# Mutating a minibinder against a DUF985 protein

The surface covered by the binder combined strands and loops with short stretches of helix. It offered exposed aromatic rings and prolines, along with acidic side chains and backbone groups available for hydrogen bonding. It belonged to a DUF985 domain-containing protein from Opitutae, and a 90-residue minibinder met it with two helices. All structures and binding outcomes here were computed, with no experimental measurements behind them.

Target sequence, possibly one domain of the protein: MLWEQEVESSNLSVPTIFSSVTAEEVRDKLGLEPHPEGGWFRRTYQSEECLHLERGTRFAGTSIYYLLSGEENSVLHCLKSDEIFYYHLGCGLTLHLFDEVGYAKKSLGPDLFNGEEQQIIIEAGTTFAAEPSSRSSWCLISCSVCPGFEFEDFDWGDTHNLIMRFPEHEGLLDRLSKEPHHENS

Starting binder: SREQFAYTTEMTLEMLKKAKNLRLIMMVLKRLMLWFKTVVKNPKFLKESEKLYKKYSKKFKKAEGDEKKLQKLIEKYVKKQKKILKKHFG

Here is the predicted structure of the unmutated complex.
Amino acid sequence: MLWEQEVESSNLSVPTIFSSVTAEEVRDKLGLEPHPEGGWFRRTYQSEECLHLERGTRFAGTSIYYLLSGEENSVLHCLKSDEIFYYHLGCGLTLHLFDEVGYAKKSLGPDLFNGEEQQIIIEAGTTFAAEPSSRSSWCLISCSVCPGFEFEDFDWGDTHNLIMRFPEHEGLLDRLSKEPHHENS
Amino acid sequence: SREQFAYTTEMTLEMLKKAKNLRLIMMVLKRLMLWFKTVVKNPKFLKESEKLYKKYSKKFKKAEGDEKKLQKLIEKYVKKQKKILKKHFG
Repeated sequence: MLWEQEVESSNLSVPTIFSSVTAEEVRDKLGLEPHPEGGWFRRTYQSEECLHLERGTRFAGTSIYYLLSGEENSVLHCLKSDEIFYYHLGCGLTLHLFDEVGYAKKSLGPDLFNGEEQQIIIEAGTTFAAEPSSRSSWCLISCSVCPGFEFEDFDWGDTHNLIMRFPEHEGLLDRLSKEPHHENS
Repeated sequence: SREQFAYTTEMTLEMLKKAKNLRLIMMVLKRLMLWFKTVVKNPKFLKESEKLYKKYSKKFKKAEGDEKKLQKLIEKYVKKQKKILKKHFG
């Protein structure tokens, strides 16, 4: 207890300690793999118990590490299950959510007292995309999916339909439907 | 691991089957090639997969805007890529 308080007064916050760490080093440390929607991931948990749903059997829950760096995006998509984003390290993550009500922008990140959340719930059926809040940095998170993720639950966002419904967001939607770093090469 | 390789490969191919436009198809194919280059050391597999990718990239580009033709090309690509996978990994 006492040594921890003295060490804590000399221990800076976790973001300060990791300010020089590269996204590549994070990928290598955690054994992350390319995700087809963008970014890098590894499944770290799947429950032993299963649920028997009309759409098929699913693990009760699954979780992954997920990393986005620089100009990478999680491209517009939706799931048939709820997904919870949990902030871990790096810069913040900007989420762009589209549903029947409209567009919402949410910030996942470390700055709890300045409008960032450390946990964000994305309800089943919401079309969304994500990007690092800083294009020169990276964001490490976990994503939990309940009921657990299977690729049958995944659909790509319908960008043309979204642009028809939200023409004021056409530029954003076009950007979020692409892999940005390949277009700039 | 072999199980991780099989799972991520199958997931990526299934997500490719759901892609309805050229942008998504090309993105998923590029991510699949990145995945292969990241974890596979077998140069013959990588060469065969890259050759198939290049062949089908041209076919997908010619079919831009035709969702039915794009879907048929995806099915052919997936079948051929699975054949390459079976040849080299069983």

Each trial made one mutation in the working design, the best binder found up to that point, and was judged against it.

## Trial 1: A19Y

The binder's Ala19, in the loop between the two helices, only grazed target Trp156. Its replacement by tyrosine was predicted to be a heavy loss for binding. The variant could not be placed on the target with confidence, so no new contacts could be read. The loop may have lacked room for a large ring.

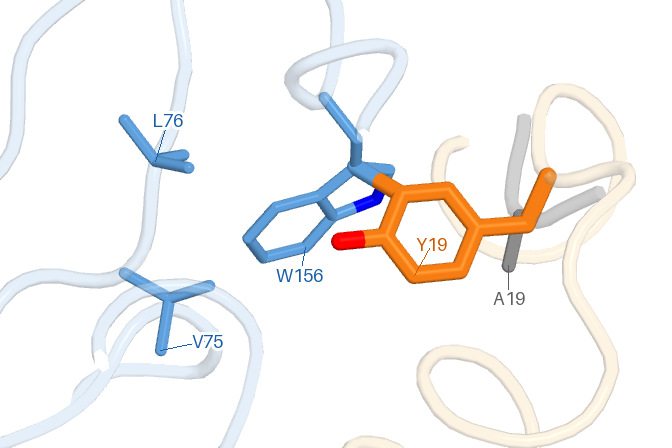
A19Y near target Val75, Leu76 and Trp156, with the old side chain gray, the new one orange and target residues blue. Only one of the repeated predictions is pictured each time, with dashes for its possible hydrogen bonds; the text goes by what most predictions agree on, which may be fewer bonds.

## Trial 2: R31M

Arg31, in the binder's second helix, hydrogen-bonded to the backbone of target His35 and Gly39, lay against Pro36 and Gly38, and formed a salt bridge with Glu179. Next to the working design, R31M was predicted to bind far worse. Methionine touched only target Pro34. It kept much of arginine's length but had neither its charge nor its hydrogen-bond donors, which probably explained the loss.

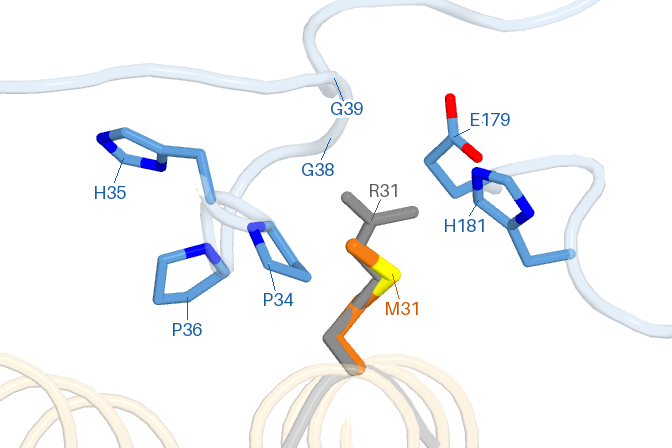
R31M beside target Pro34, His35, Pro36, Gly38, Gly39 and Glu179.

## Trial 3: E14M

Glu14, in the binder's first helix, rested against target Phe151. The E14M variant was expected to bind about as strongly, and it was not kept. Methionine met the same ring, suggesting that the carbon stem of either side chain served and the charge mattered little.

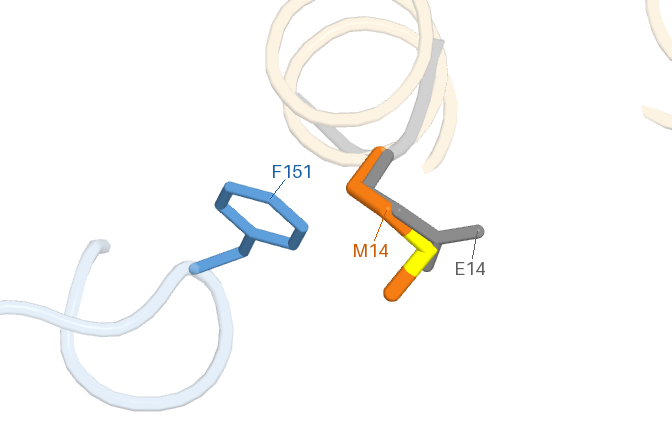
E14M beside target Phe151.

## Trial 4: K18E

From the first helix, binder Lys18 hydrogen-bonded to the backbone of target Phe151, Glu152 and Phe154 and paired with Asp155. Under K18E, the modelled affinity fell steeply. Glutamate lost all these bonds and merely brushed target Trp156. Backbone carbonyls and an aspartate suit a positively charged donor, so the site had probably lost its natural partner.

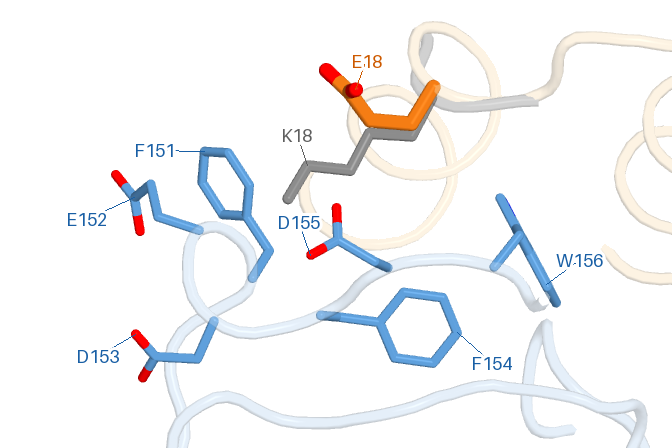
K18E beside target Phe151, Glu152, Phe154, Asp155 and Trp156.

## Trial 5: L24K

The binder's Leu24, in the second helix, lay against target Trp156. With L24K, predicted affinity was much lower than that of the working design. Lysine still touched Trp156 and even added a hydrogen bond to the backbone of target Ser177. The new bond apparently could not repay the cost of replacing a compact hydrophobic group with a long, charged one.

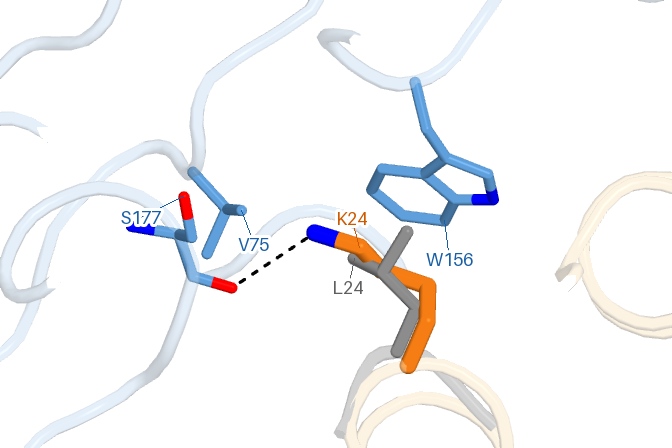
L24K beside target Val75, Trp156 and Ser177.

## Trial 6: R23K

Binder Arg23, also in the second helix, formed a salt bridge with target Asp174 and a hydrogen bond with Ser177, while touching the like-charged Lys178. R23K counted as neutral for predicted binding, and arginine stayed. Lysine lost both bonds and remained near target Lys178. Those bonds evidently contributed little, perhaps because water competed well for them.

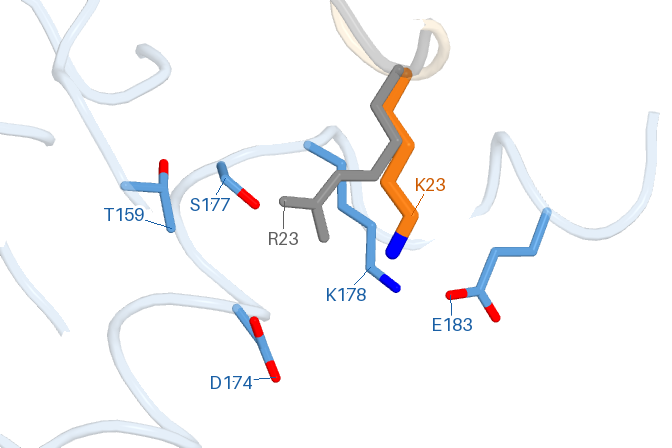
R23K near target Asp174, Ser177 and Lys178.

## Trial 7: L34Y

Leu34, further along the binder's second helix, touched target Pro34 and Trp40. Compared with the working design, L34Y bound worse in the prediction. Tyrosine kept both partners, so the contacts did not explain the decline. Its larger, flatter shape may have fitted less comfortably.

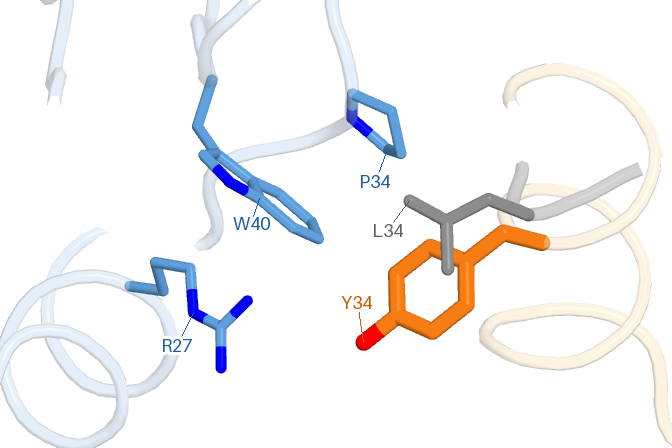
L34Y beside target Pro34 and Trp40.

## Trial 8: L24W

This mutation put tryptophan in place of binder Leu24, the neighbor of target Trp156. The variant was expected to bind far less strongly. The new ring reached target Val75, Trp156 and Ser177 and hydrogen-bonded to the backbone of Gly157, while binder Arg23 lost its bond to Ser177. As with lysine, added contacts accompanied a poorer result, suggesting a space suited to something of leucine's size.

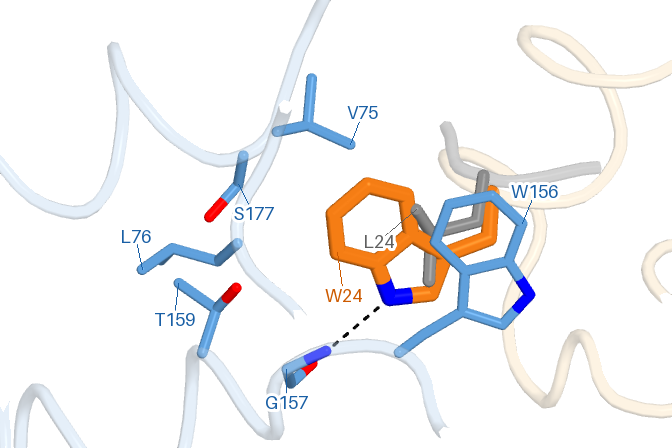
L24W among target Val75, Trp156, Gly157 and Ser177.

## Trial 9: T12F

Thr12, in the binder's first helix, touched only target Pro36. Under T12F, the computed affinity rose, and this variant became the working design. Phenylalanine extended across target Pro34, His35 and Pro36, although binder Arg31 lost its contact with Pro36. Proline rings make good partners for aromatic faces, and covering more of this stretch probably supplied the gain.

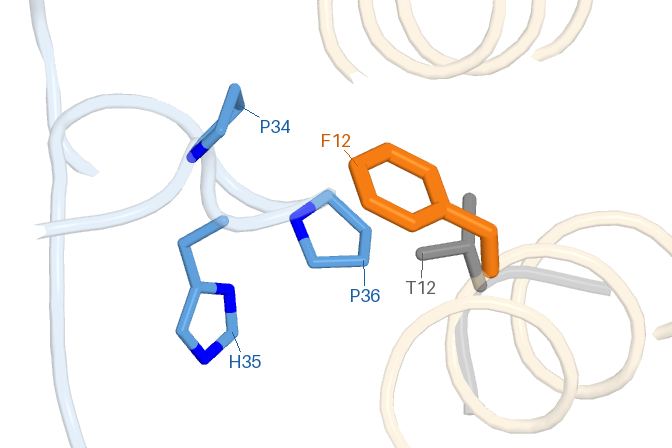
T12F beside target Pro34, His35 and Pro36.

## Trial 10: T8D

One helical turn earlier, binder Thr8 hydrogen-bonded to target Glu33. Predicted affinity with T8D was similar to that of the working design, so threonine was retained. Aspartate lost the bond and placed a negative charge near Glu33, but binder Trp35 gained a hydrogen bond to that glutamate, and binder Thr38 and Val39 made new contacts. These adjustments may have offset the repulsion.

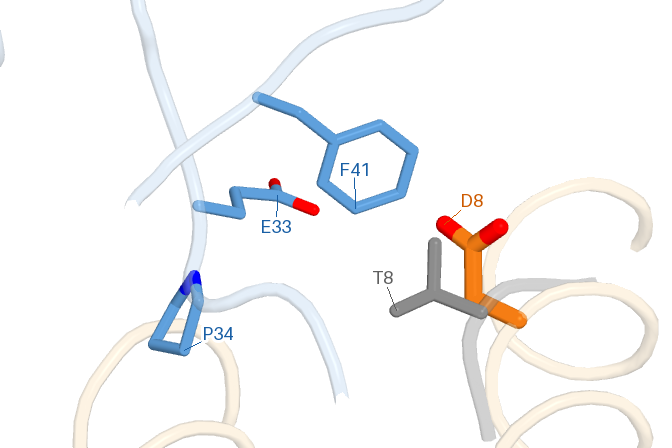
T8D near target Glu33, Pro34 and Phe41.

## Trial 11: K18F

Phenylalanine next replaced binder Lys18, which bonded to target Asp155 and the nearby backbone. K18F proved a severe setback for predicted binding. Despite the aromatic neighborhood, the ring made only glancing contact with target Trp156. Since an uncharged residue fared badly just as glutamate had, the loss of lysine's bonds was a likelier common cause than repulsion.

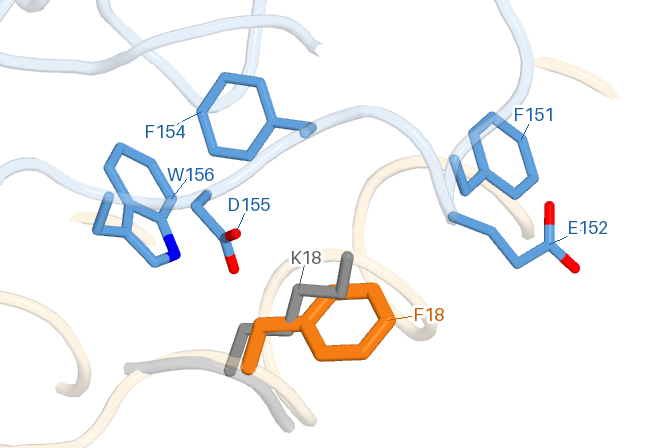
K18F beside target Phe151, Glu152, Phe154, Asp155 and Trp156.

## Trial 12: M15F

Binder Met15, in the first helix, touched target His35, Pro36, Phe149 and Phe154, and its backbone hydrogen-bonded to Trp156. Next to the working design, M15F was predicted to bind better, and it was carried forward with T12F. Phenylalanine preserved those interactions and added side-chain contact with target Phe151 and Trp156. A hydrophobic group less flexible than methionine may have settled into this cluster at lower cost.

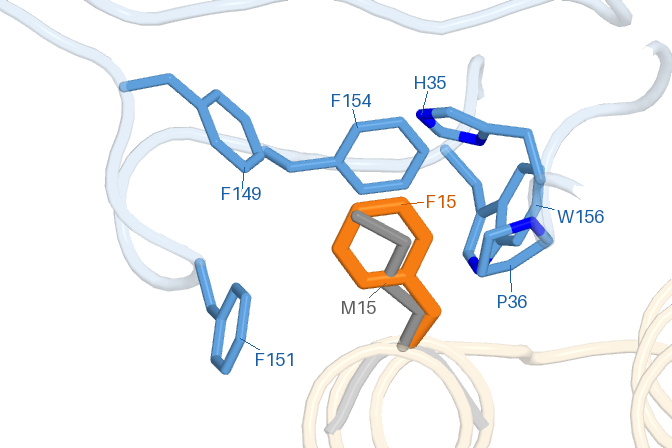
M15F among target His35, Pro36, Phe149, Phe151, Phe154 and Trp156.

## Trial 13: F15L

The binder's new Phe15, seated in that largely aromatic cluster, was then changed to leucine. The variant was expected to bind about as strongly, and phenylalanine remained. Leucine gave up target His35, Phe149 and Phe151 but kept Pro36, Phe154 and Trp156, along with the backbone hydrogen bond. An aromatic ring therefore seemed unnecessary, provided the remaining hydrophobic contacts were well made.

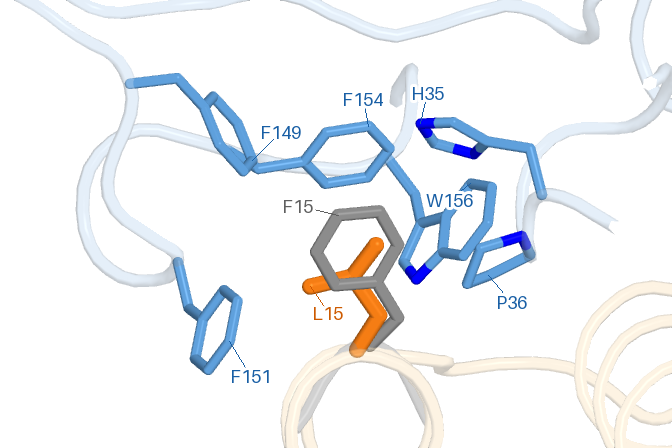
F15L among target His35, Pro36, Phe149, Phe151, Phe154 and Trp156.

## Trial 14: R31L

Binder Arg31 still bonded to the backbone of target His35 and Gly39, touched Gly38 and paired with Glu179. Under R31L, the predicted affinity declined. Leucine touched only target His182, and binder Phe15 and Lys18 both lost interactions with target Phe151. As with methionine, a nonpolar side chain apparently could not stand in for arginine's polar network.

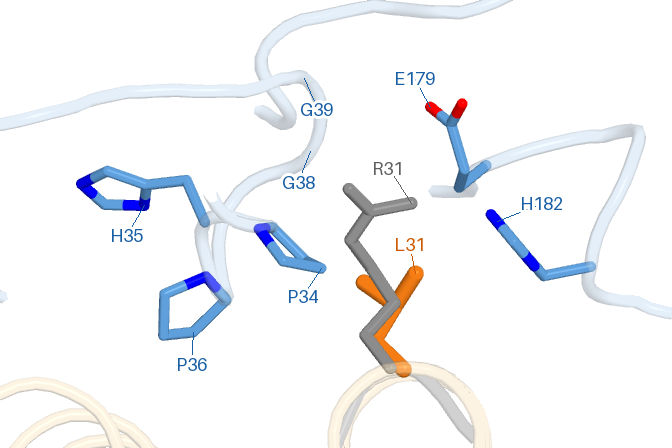
R31L near target His35, Gly38, Gly39, Glu179 and His182.

## Trial 15: V28E

Val28, in the binder's second helix, sat against target Trp156. Modelled affinity with V28E was lower than that of the working design. Glutamate touched target Pro36 as well as Trp156 but found no charged partner, and binder Phe15 and Lys18 again lost interactions with Phe151. Holding a carboxylate against these nonpolar rings was probably costly.

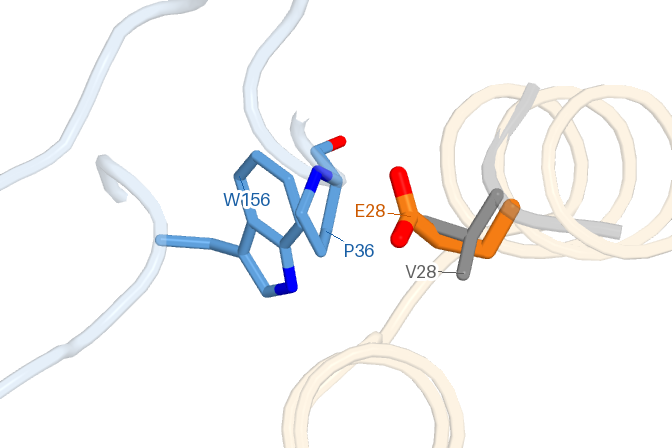
V28E beside target Pro36 and Trp156.

## Trial 16: R31Y

Tyrosine was substituted for binder Arg31, which linked the target's His35 and Gly39 backbone to Glu179. R31Y was predicted to be a major loss for binding. Tyrosine touched Glu179 and hydrogen-bonded to it, but the salt bridge and backbone bonds were gone. A neutral hydroxyl seemingly could not replace a charged group able to donate in several directions.

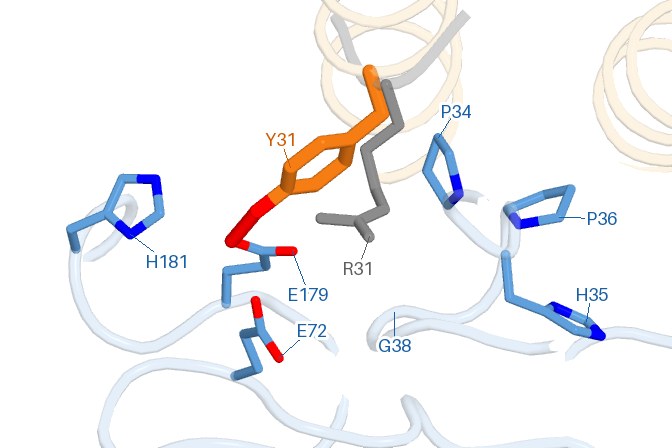
R31Y near target His35, Gly38 and Glu179.

## Trial 17: W35L

Binder Trp35, in the second helix, lay against target Glu33 and Pro34. Relative to the working design, W35L bound better in the prediction and was adopted. Leucine kept both contacts. Elsewhere, binder Gln4 traded its hydrogen bond to target Glu33 for one to the backbone of Gly31 and touched Arg42, while binder Tyr7 came to rest against Arg43. The smaller side chain may have let the first helix settle more favorably.

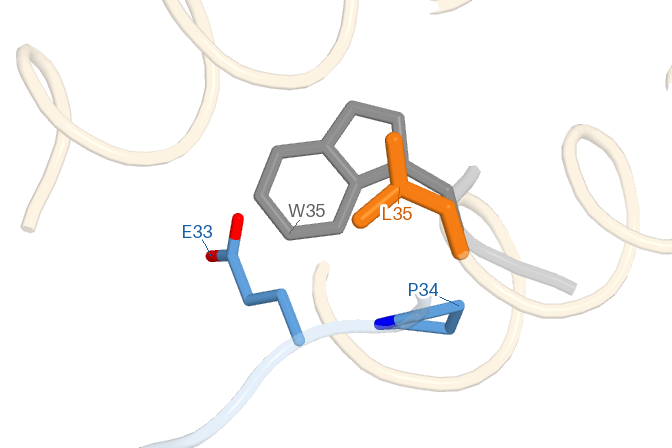
W35L beside target Glu33 and Pro34.

## The design with T12F, M15F and W35L

The best design overall carried these three mutations. It was predicted to bind far better than the starting binder, and its interface was modelled with confidence.

Final binder: SREQFAYTTEMFLEFLKKAKNLRLIMMVLKRLMLLFKTVVKNPKFLKESEKLYKKYSKKFKKAEGDEKKLQKLIEKYVKKQKKILKKHFG

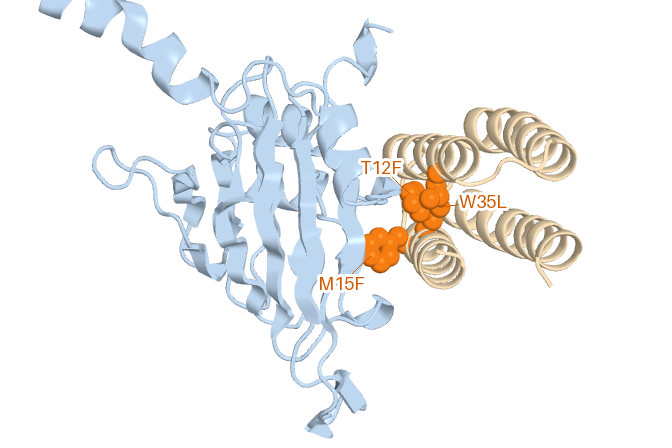
The final complex, with the target pale blue, the binder pale orange and the side chains that differ from the start as orange spheres.

## What this target wants from a binder

The predictions favored two positively charged anchors on the binder: Lys18, facing target Asp155 and the nearby backbone, and Arg31, joining the backbone of target His35 and Gly39 to Glu179. Every replacement tried at either position lowered predicted binding.

Around these anchors, the models preferred hydrophobic side chains of suitable size. Binder position 12 favored phenylalanine over the target's Pro34 to Pro36 stretch, and position 15 accepted phenylalanine or leucine against Pro36, Phe154 and Trp156. Binder Leu24 and Val28 suited target Trp156, while leucines at 34 and 35 suited the surface around target Pro34. Binder positions 8, 14 and 23 each tolerated the one substitution tried. Binder Tyr7, Met11 and Met27 also lay against the target, but their importance went untested.

The predictions argued against removing either anchor, introducing charge at binder positions 24 or 28, and placing large aromatic rings at 19, 24, 34 or 35. Side chains that fitted their surroundings were favored over those that simply reached more of the target.